# Substitutions in a minibinder against a DUF3303 protein

The target is a DUF3303 domain-containing protein from Actinomycetes.

Target sequence: MKYAMTWTSRLGGSGEDNEKAMKRALELFSKWQPPAGTTFHQFVGRLDGEGGFAIVETDNSTELLTETMKFAPFNSFQIHPVVDMADWAQAAQQGIDFRASID

Starting binder sequence: SSEELRQAEALAQLAGQYRIYKAQGNDDEADEVKEAVRELAESGFFDFMDYSDGSSESLREIAREAYDEIMS

Backbone model:
């Protein structure tokens, strides 16, 4: 299944505290390896400059949760299940067909 | 400085992206990341790694490791 992920830095302290947290998150990320069971289709920076965006694919959502928990003190994550537009269109047609089948 | 932190962050993110593409066998995408890093280095974006004032040694070490991961 595919997921859209966004994350932003948690910024709740002083400028000094936020800088320390960012340094620690970078240190952890320098040692981070992508999990073998997850394919990244996109890994890009957000236009607002406040974090990143990824499209990932995995059959094990717990693996995805495990990875985000490594950075939970430093980043707020939002995760949405997504589908390819072709699959979306097929589902839309099935909805049309269902409504047409009910007199 | 906050500028150096942002520059180190950018380099670490590019290294993460490079690491992902290499692990997945996406060599063309990994090469694009390497080329982007080369262009940024030529523009002076990563020169902060060579300065000893205003930044912590750990931040420069993180940035150097990220740079070497991509460019080595």
């Amino acid at each position: 299944m595919k997921y859209a992920m966004t994350w932003t830095s948690r910024l709740g302290g002083s400028g000094e505290d936020n800088e320390k947290a960012m340094k620690r998150a970078l240190e952890l990320f320098s040692k981070w390896q992508p999990p073998a069971g997850t394919t990244f289709h996109q890994f890009v920076g957000r236009l607002d400059g406040e974090g990143g965006f990824a499209i990932v694919e995995t059959d094990n959502s717990t693996e995805l949760l495990t990875e985000t928990m490594k950075f939970a003190p430093f980043n707020s994550f939002q995760i949405h299940p997504v589908v390819d537009m072709a699959d979306w269109a097929q589902a839309a047609q099935q909805g049309i067909d269902f409504r047409a089948s009910i007199d | 400085s906050s500028e150096e932190l942002r520059q180190a962050e950018a380099l670490a993110q590019l290294a993460g992206q490079y690491r992902i593409y290499k692990a997945q066998g996406n060599d063309d995408e990994a090469d694009e990341v390497k080329e982007a890093v080369r262009e940024l280095a030529e523009s002076g974006f990563f020169d902060f790694m060579d300065y000893s004032d205003g930044s912590s040694e750990s931040l420069r070490e993180i940035a150097r490791e990220a740079y070497d991961e991509i460019m080595s």

All structures and outcomes here are predictions from a model, not measurements, and real binding may differ.

## 1. R19→Q and A23→S

With R19→Q and A23→S in the binder's first helix, predicted affinity falls sharply. In the parent sequence, R19 hydrogen-bonds to the target backbone at F29, S30 and W32 and lies against W32, Q33 and P34, while A23 only grazes P34. The variant has no reliable placement on the target. Glutamine may lack the reach of arginine, though the two substitutions are not separated here.

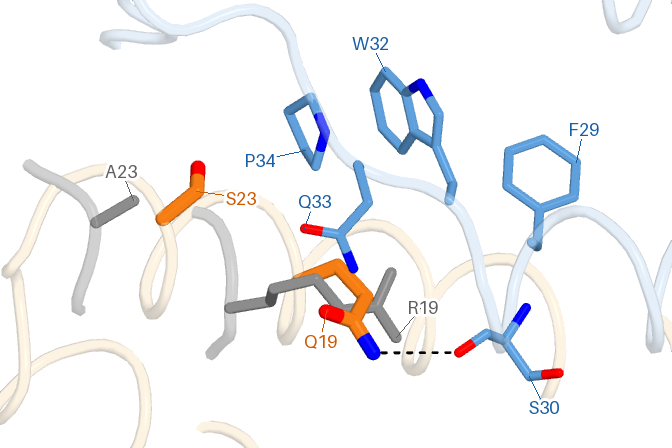
R19→Q and A23→S, with old side chains in gray, new ones in orange, and target F29, S30, W32, Q33 and P34 in blue. Each close-up shows one of several predicted models, with close polar atoms joined by dashes; a bond that most other predictions lack is treated as absent in the text.

## 2. R6→T and Q24→R

The pair R6→T and Q24→R makes binding much less likely, by the model. Binder Q24 rests on target strand residues T39 and F40 and hydrogen-bonds to the F40 backbone, whereas R6 only skims M22, G49 and E50. Arginine may be a poor replacement for the amide, but without a trustworthy pose the cause stays uncertain.

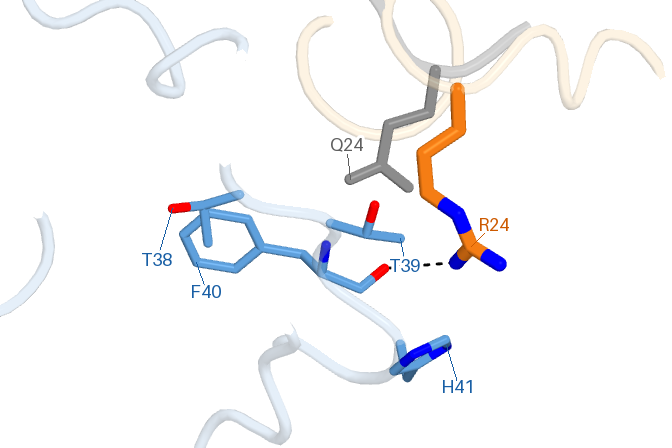
Q24→R beside target T38, T39, F40 and H41.

## 3. R6→L and Q24→T

Combining R6→L with Q24→T scores far below the parent sequence. Again the model cannot dock the binder with confidence. Threonine can form hydrogen bonds, but is probably too short to reach target F40 as glutamine does. The loss of binder R6 may also matter.

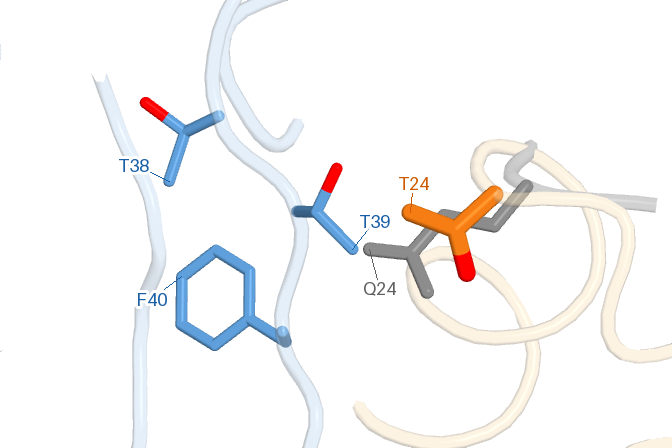
Q24→T beside target T38, T39 and F40.

## 4. Y21→W and S56→D

The modelled interface improves with Y21→W and S56→D. Neither original binder residue has a lasting contact with the target. In the first helix, W21 now lays its larger ring against target F40 and Q42, and from a loop, D56 forms a salt bridge with target K23. Either addition could explain the gain, and both enter the parent sequence.

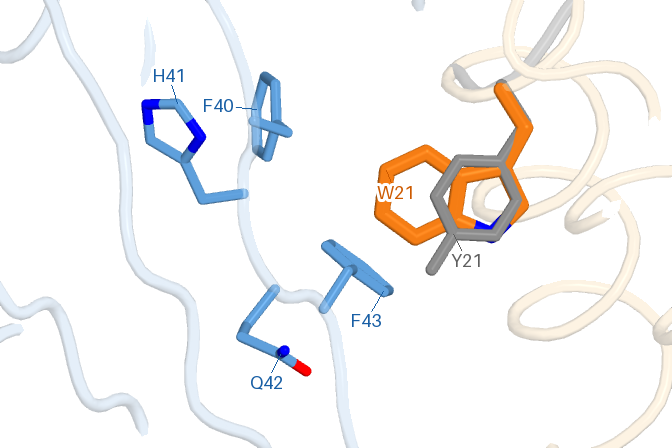
Y21→W beside target F40, H41, Q42 and F43.

## 5. L5→K and Q17→R

Predicted affinity decreases steeply with L5→K and Q17→R. Binder K5 gains a salt bridge to target E19 and still touches M22, but loses leucine's contact with K23. R17 keeps the hydrogen bond to the target F43 backbone without packing against that residue. Binder W21 also leaves F40 and Q42, and S58 loses its hydrogen bond to K23. The new charge pair seems poor compensation for so much lost packing.

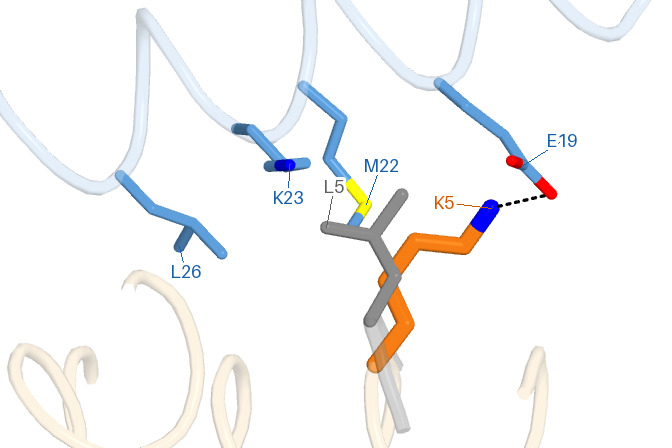
L5→K beside target E19, M22, K23 and L26.

## 6. A12→Q and L59→G

With A12→Q and L59→G, the modelled interface deteriorates. Where alanine only brushes target L26 and F29, Q12 packs against L26 and S30 and hydrogen-bonds to the S30 backbone. However, G59 gives up leucine's light touch on target K23 and L26, and binder R19 loses its packing on W32, Q33 and P34. Glycine may also weaken the binder's fourth helix, so the decline need not come from Q12.

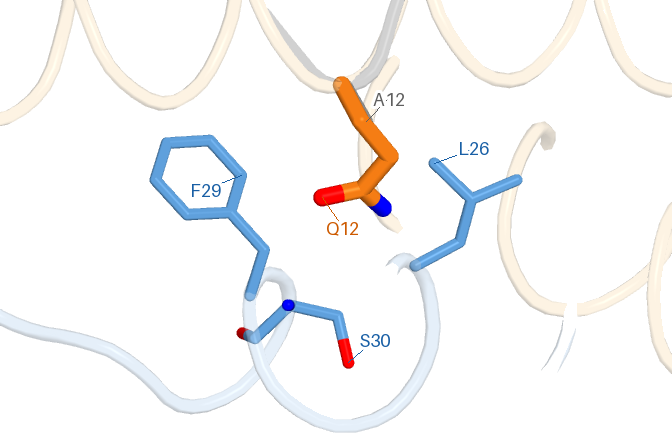
A12→Q beside target L26, F29 and S30.

## 7. Q24→L and L59→F

The variant carrying Q24→L and L59→F is far less likely to bind, by the model. No dependable pose emerges. Leucine cannot reproduce glutamine's side-chain hydrogen bond to the target F40 backbone, and phenylalanine might crowd the binder's fourth helix near target K23 and L26.

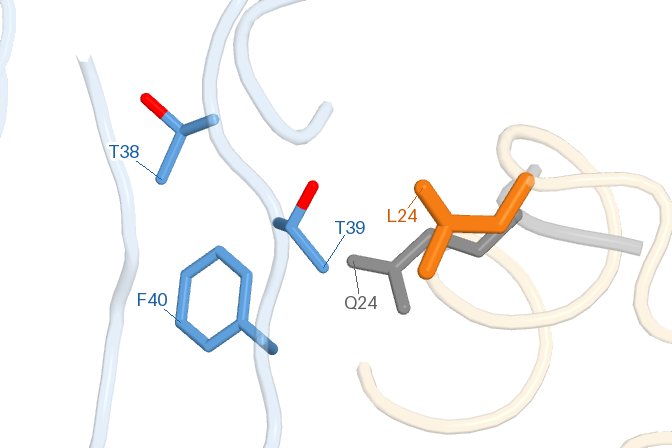
Q24→L beside target T38, T39 and F40.

## 8. Q17→A and S58→D

Q17→A with S58→D leaves predicted affinity about the same. Binder A17 still lies against target F43, although the backbone hydrogen bond is gone. D58 exchanges serine's hydrogen bond to target K23 for a glancing contact. Neither bond appears essential, and the parent sequence is retained.

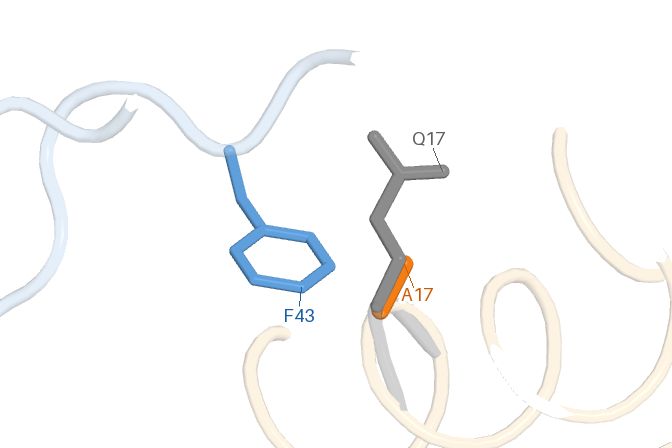
Q17→A beside target F43.

## 9. A8→Y and Q24→T

Predicted affinity drops a long way with A8→Y and Q24→T. The binder again lacks a credible pose. Tyrosine adds bulk where alanine just reaches target L26, and threonine removes the amide that bonds to F40. Every replacement of binder Q24 has fared this way, which suggests that glutamine matters, although each came with a second substitution.

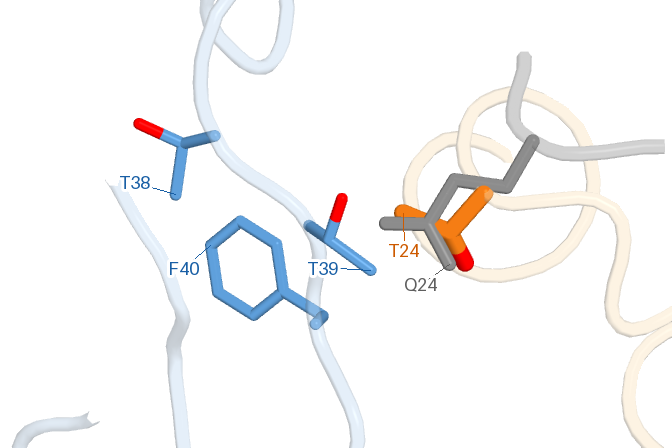
Q24→T beside target T38, T39 and F40.

## 10. Q13→M and W21→L

Together, Q13→M and W21→L score level with the parent sequence. Binder Q13 only skirts target F29 and F43, whereas the nonpolar M13 settles against F29. Meanwhile L21 loses tryptophan's contacts with F40 and Q42, and binder S58 no longer bonds to target K23. Gains and losses may cancel, and neither substitution is kept.

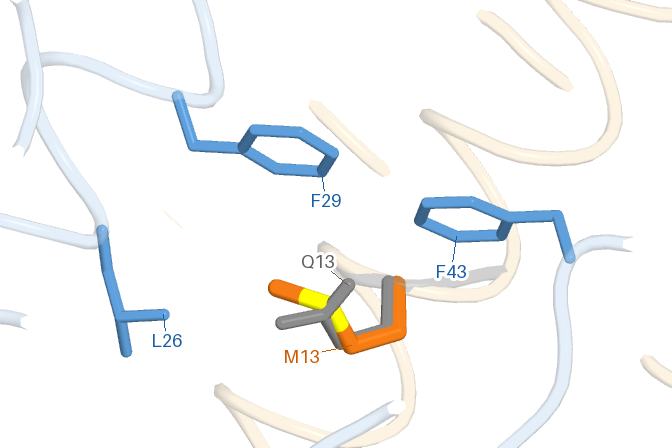
Q13→M beside target L26, F29 and F43.

## 11. Q13→M and Q17→E

Pairing Q13→M with Q17→E increases predicted affinity. With W21 still present, binder M13 now contacts both target F29 and F43, plausibly because a flexible, nonpolar chain fits well against aromatic rings. E17 stays against F43 without the backbone hydrogen bond. The gain comes even though binder R19 loses its packing on W32, Q33 and P34. Both substitutions are carried forward, their separate shares unknown.

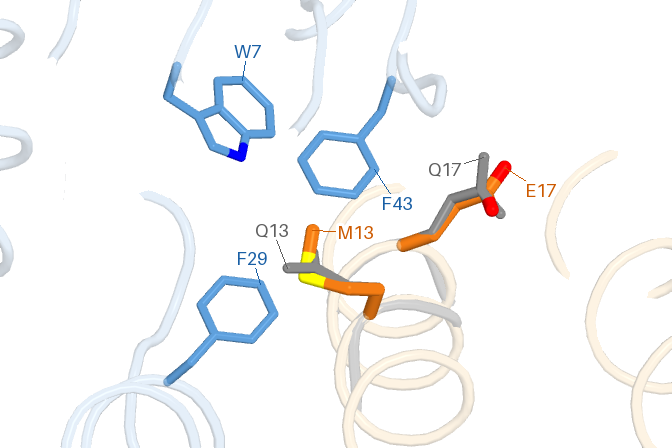
Q13→M and Q17→E beside target W7, F29 and F43.

## 12. E17→F and R19→H

The modelled interface deteriorates severely under E17→F and R19→H. The model finds no convincing arrangement of the complex. Histidine probably cannot span the distance to the target backbone at F29 and W32, where arginine forms hydrogen bonds. Phenylalanine may also be too bulky beside target F43.

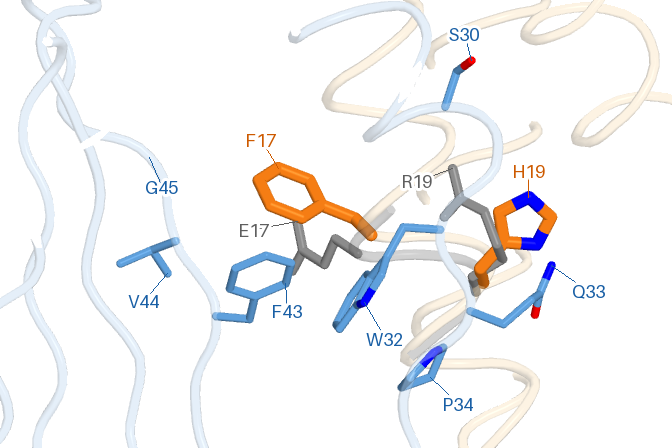
E17→F and R19→H beside target S30, W32, Q33, P34 and F43.

## 13. Y51→D and S58→E

Y51→D and S58→E make binding neither more nor less likely, by the model. Binder loop position 51 has no persistent target contact with either residue. E58 turns serine's faint contact with target K23 into packing and a salt bridge, but also approaches the negatively charged E27. Attraction and repulsion may offset each other, and the parent sequence stands.

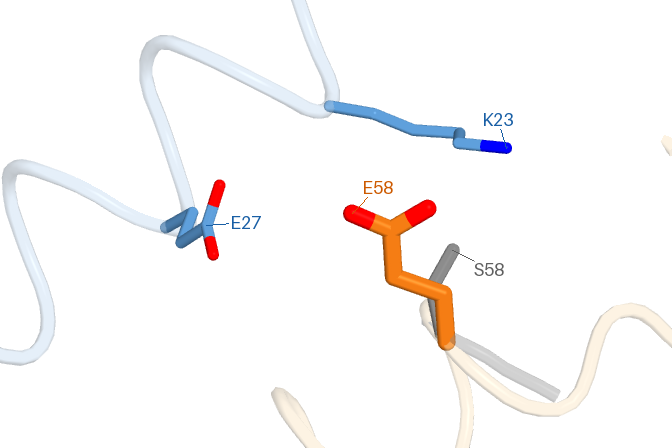
S58→E beside target K23 and E27.

## 14. S2→G and S58→E

Predicted affinity holds steady with S2→G and S58→E. Near the binder's N-terminus, serine and glycine alike only brush target E19. E58 again lies against target K23 and close to E27, this time without a salt bridge, so that pairing looks unreliable. The variant is set aside.

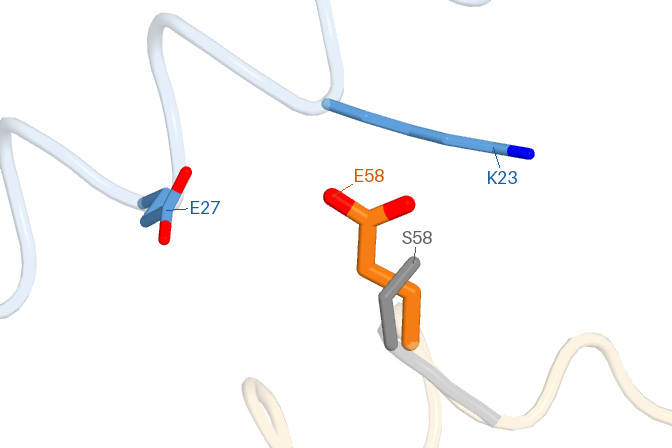
S58→E beside target K23 and E27.

## 15. G16→V and R19→V

The substitutions G16→V and R19→V score below the parent sequence. Binder V16 packs against target F29, W32 and F43, where glycine only grazes F29. V19 contacts Q33 and P34 but loses arginine's hydrogen bonds to the F29 and W32 backbone. The added nonpolar contact apparently fails to replace those bonds, in keeping with the other variants that remove R19.

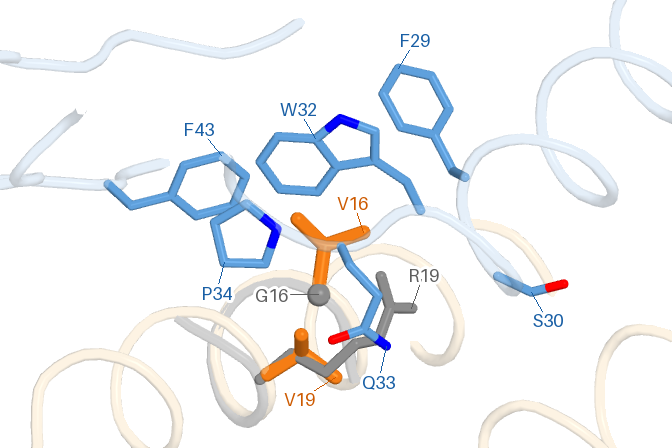
G16→V and R19→V beside target F29, S30, W32, Q33, P34 and F43.

## 16. A12→I and S58→E

With A12→I and S58→E, the binder is more likely to bind, by the model. I12 extends alanine's marginal contact into packing against target L26 and S30, while binder I62 slips off L26. E58 shows only its proximity to the like-charged target E27. Since the earlier variants with E58 were neutral, isoleucine against leucine is the more plausible source of the gain, though it is never tested alone. Both substitutions join the parent sequence.

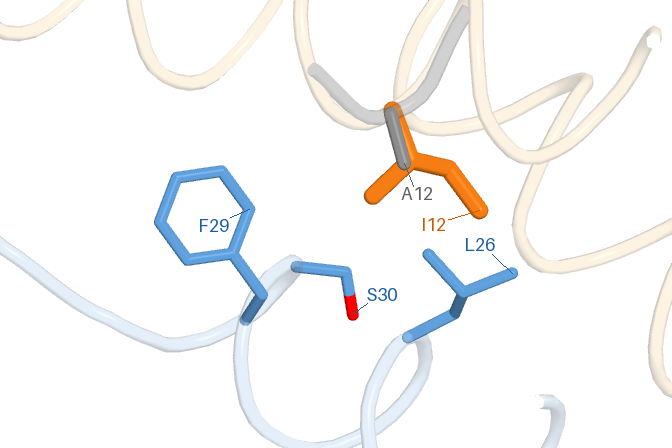
A12→I beside target L26, F29 and S30.

## 17. E29→R and S52→P

E29→R and S52→P produce no clear change in predicted affinity. In the binder's second helix, R29 just reaches target H41 and Q42, which glutamate does not, while loop position 52 stays out of contact. Binder R6 loses a hydrogen bond to the target G49 backbone at no evident cost. Neither substitution is adopted.

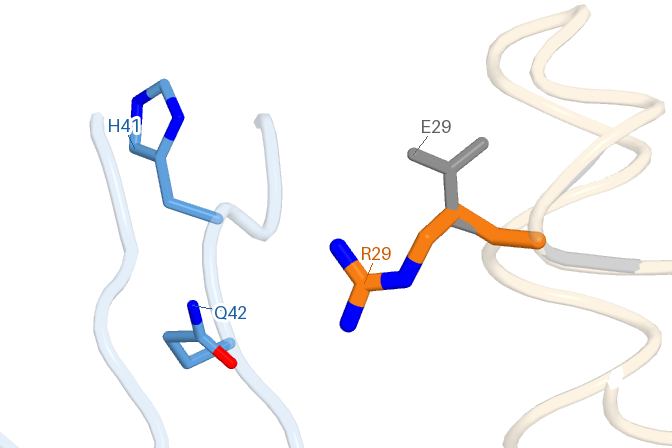
E29→R beside target H41 and Q42.

## 18. S2→G and A23→S

The variant with S2→G and A23→S scores on a par with the parent sequence. Binder positions 2 and 23 keep their slight contacts with target E19 and P34, respectively, and the parent sequence is unchanged. Tolerance of S23 here suggests that R19→Q was the damaging substitution in the first variant.

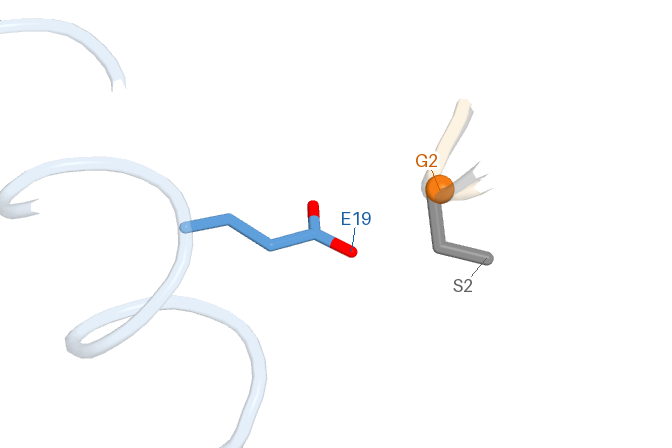
S2→G beside target E19.

## 19. S2→G and Y67→F

The modelled interface is essentially unaffected by S2→G and Y67→F. Binder G2 remains at the fringe of target E19, and position 67 in the fourth helix has no regular target contact with either ring. Binder R6 loses its hydrogen bond to G49 and its salt bridge to E50, so these seem dispensable. The variant is not kept.

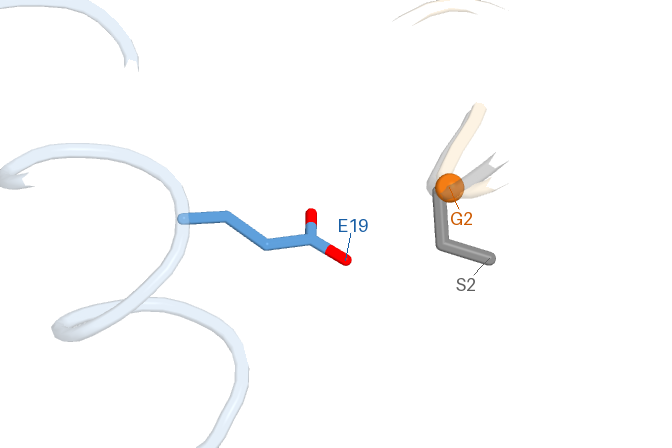
S2→G beside target E19.

## The resulting design

The best design is variant 16, which carries A12→I, Q13→M, Q17→E, Y21→W, S56→D and S58→E. It scores far above the starting binder, and its interface is predicted with confidence.

Final binder sequence: SSEELRQAEALIMLAGEYRIWKAQGNDDEADEVKEAVRELAESGFFDFMDYSDGSDEELREIAREAYDEIMS

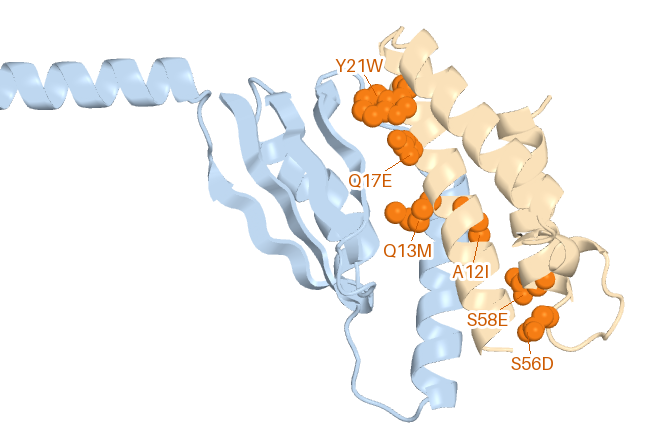
The final complex, with the target in pale blue, the binder in pale orange and the side chains that differ from the start as orange spheres.

## What the predictions favor

The binder's first helix carries most of the interface. The predictions favor arginine at 19 and glutamine at 24, whose long side chains hydrogen-bond to the target backbone at F29 and W32, and at F40, respectively. Every variant replacing either scores lower.

Around these anchors, the model favors nonpolar side chains: isoleucine at 12 against target L26, methionine at 13 against F29 and F43, and tryptophan at 21 against F40. Binder I20, never varied, packs against W32, P34, F40 and F43, and L5 covers E19, M22 and K23. Position 17 accepts glutamine, alanine or glutamate against F43. An aspartate at 56 complements target K23, whereas glutamate at 58, close to E27, has no clear benefit of its own.

Beyond replacing the anchors, the substitutions to treat warily are lysine at 5, arginine or phenylalanine at 17, and glycine or phenylalanine at 59, though each appears only alongside another change. Variants at peripheral positions such as 2, 51, 52 and 67 offer little predicted gain.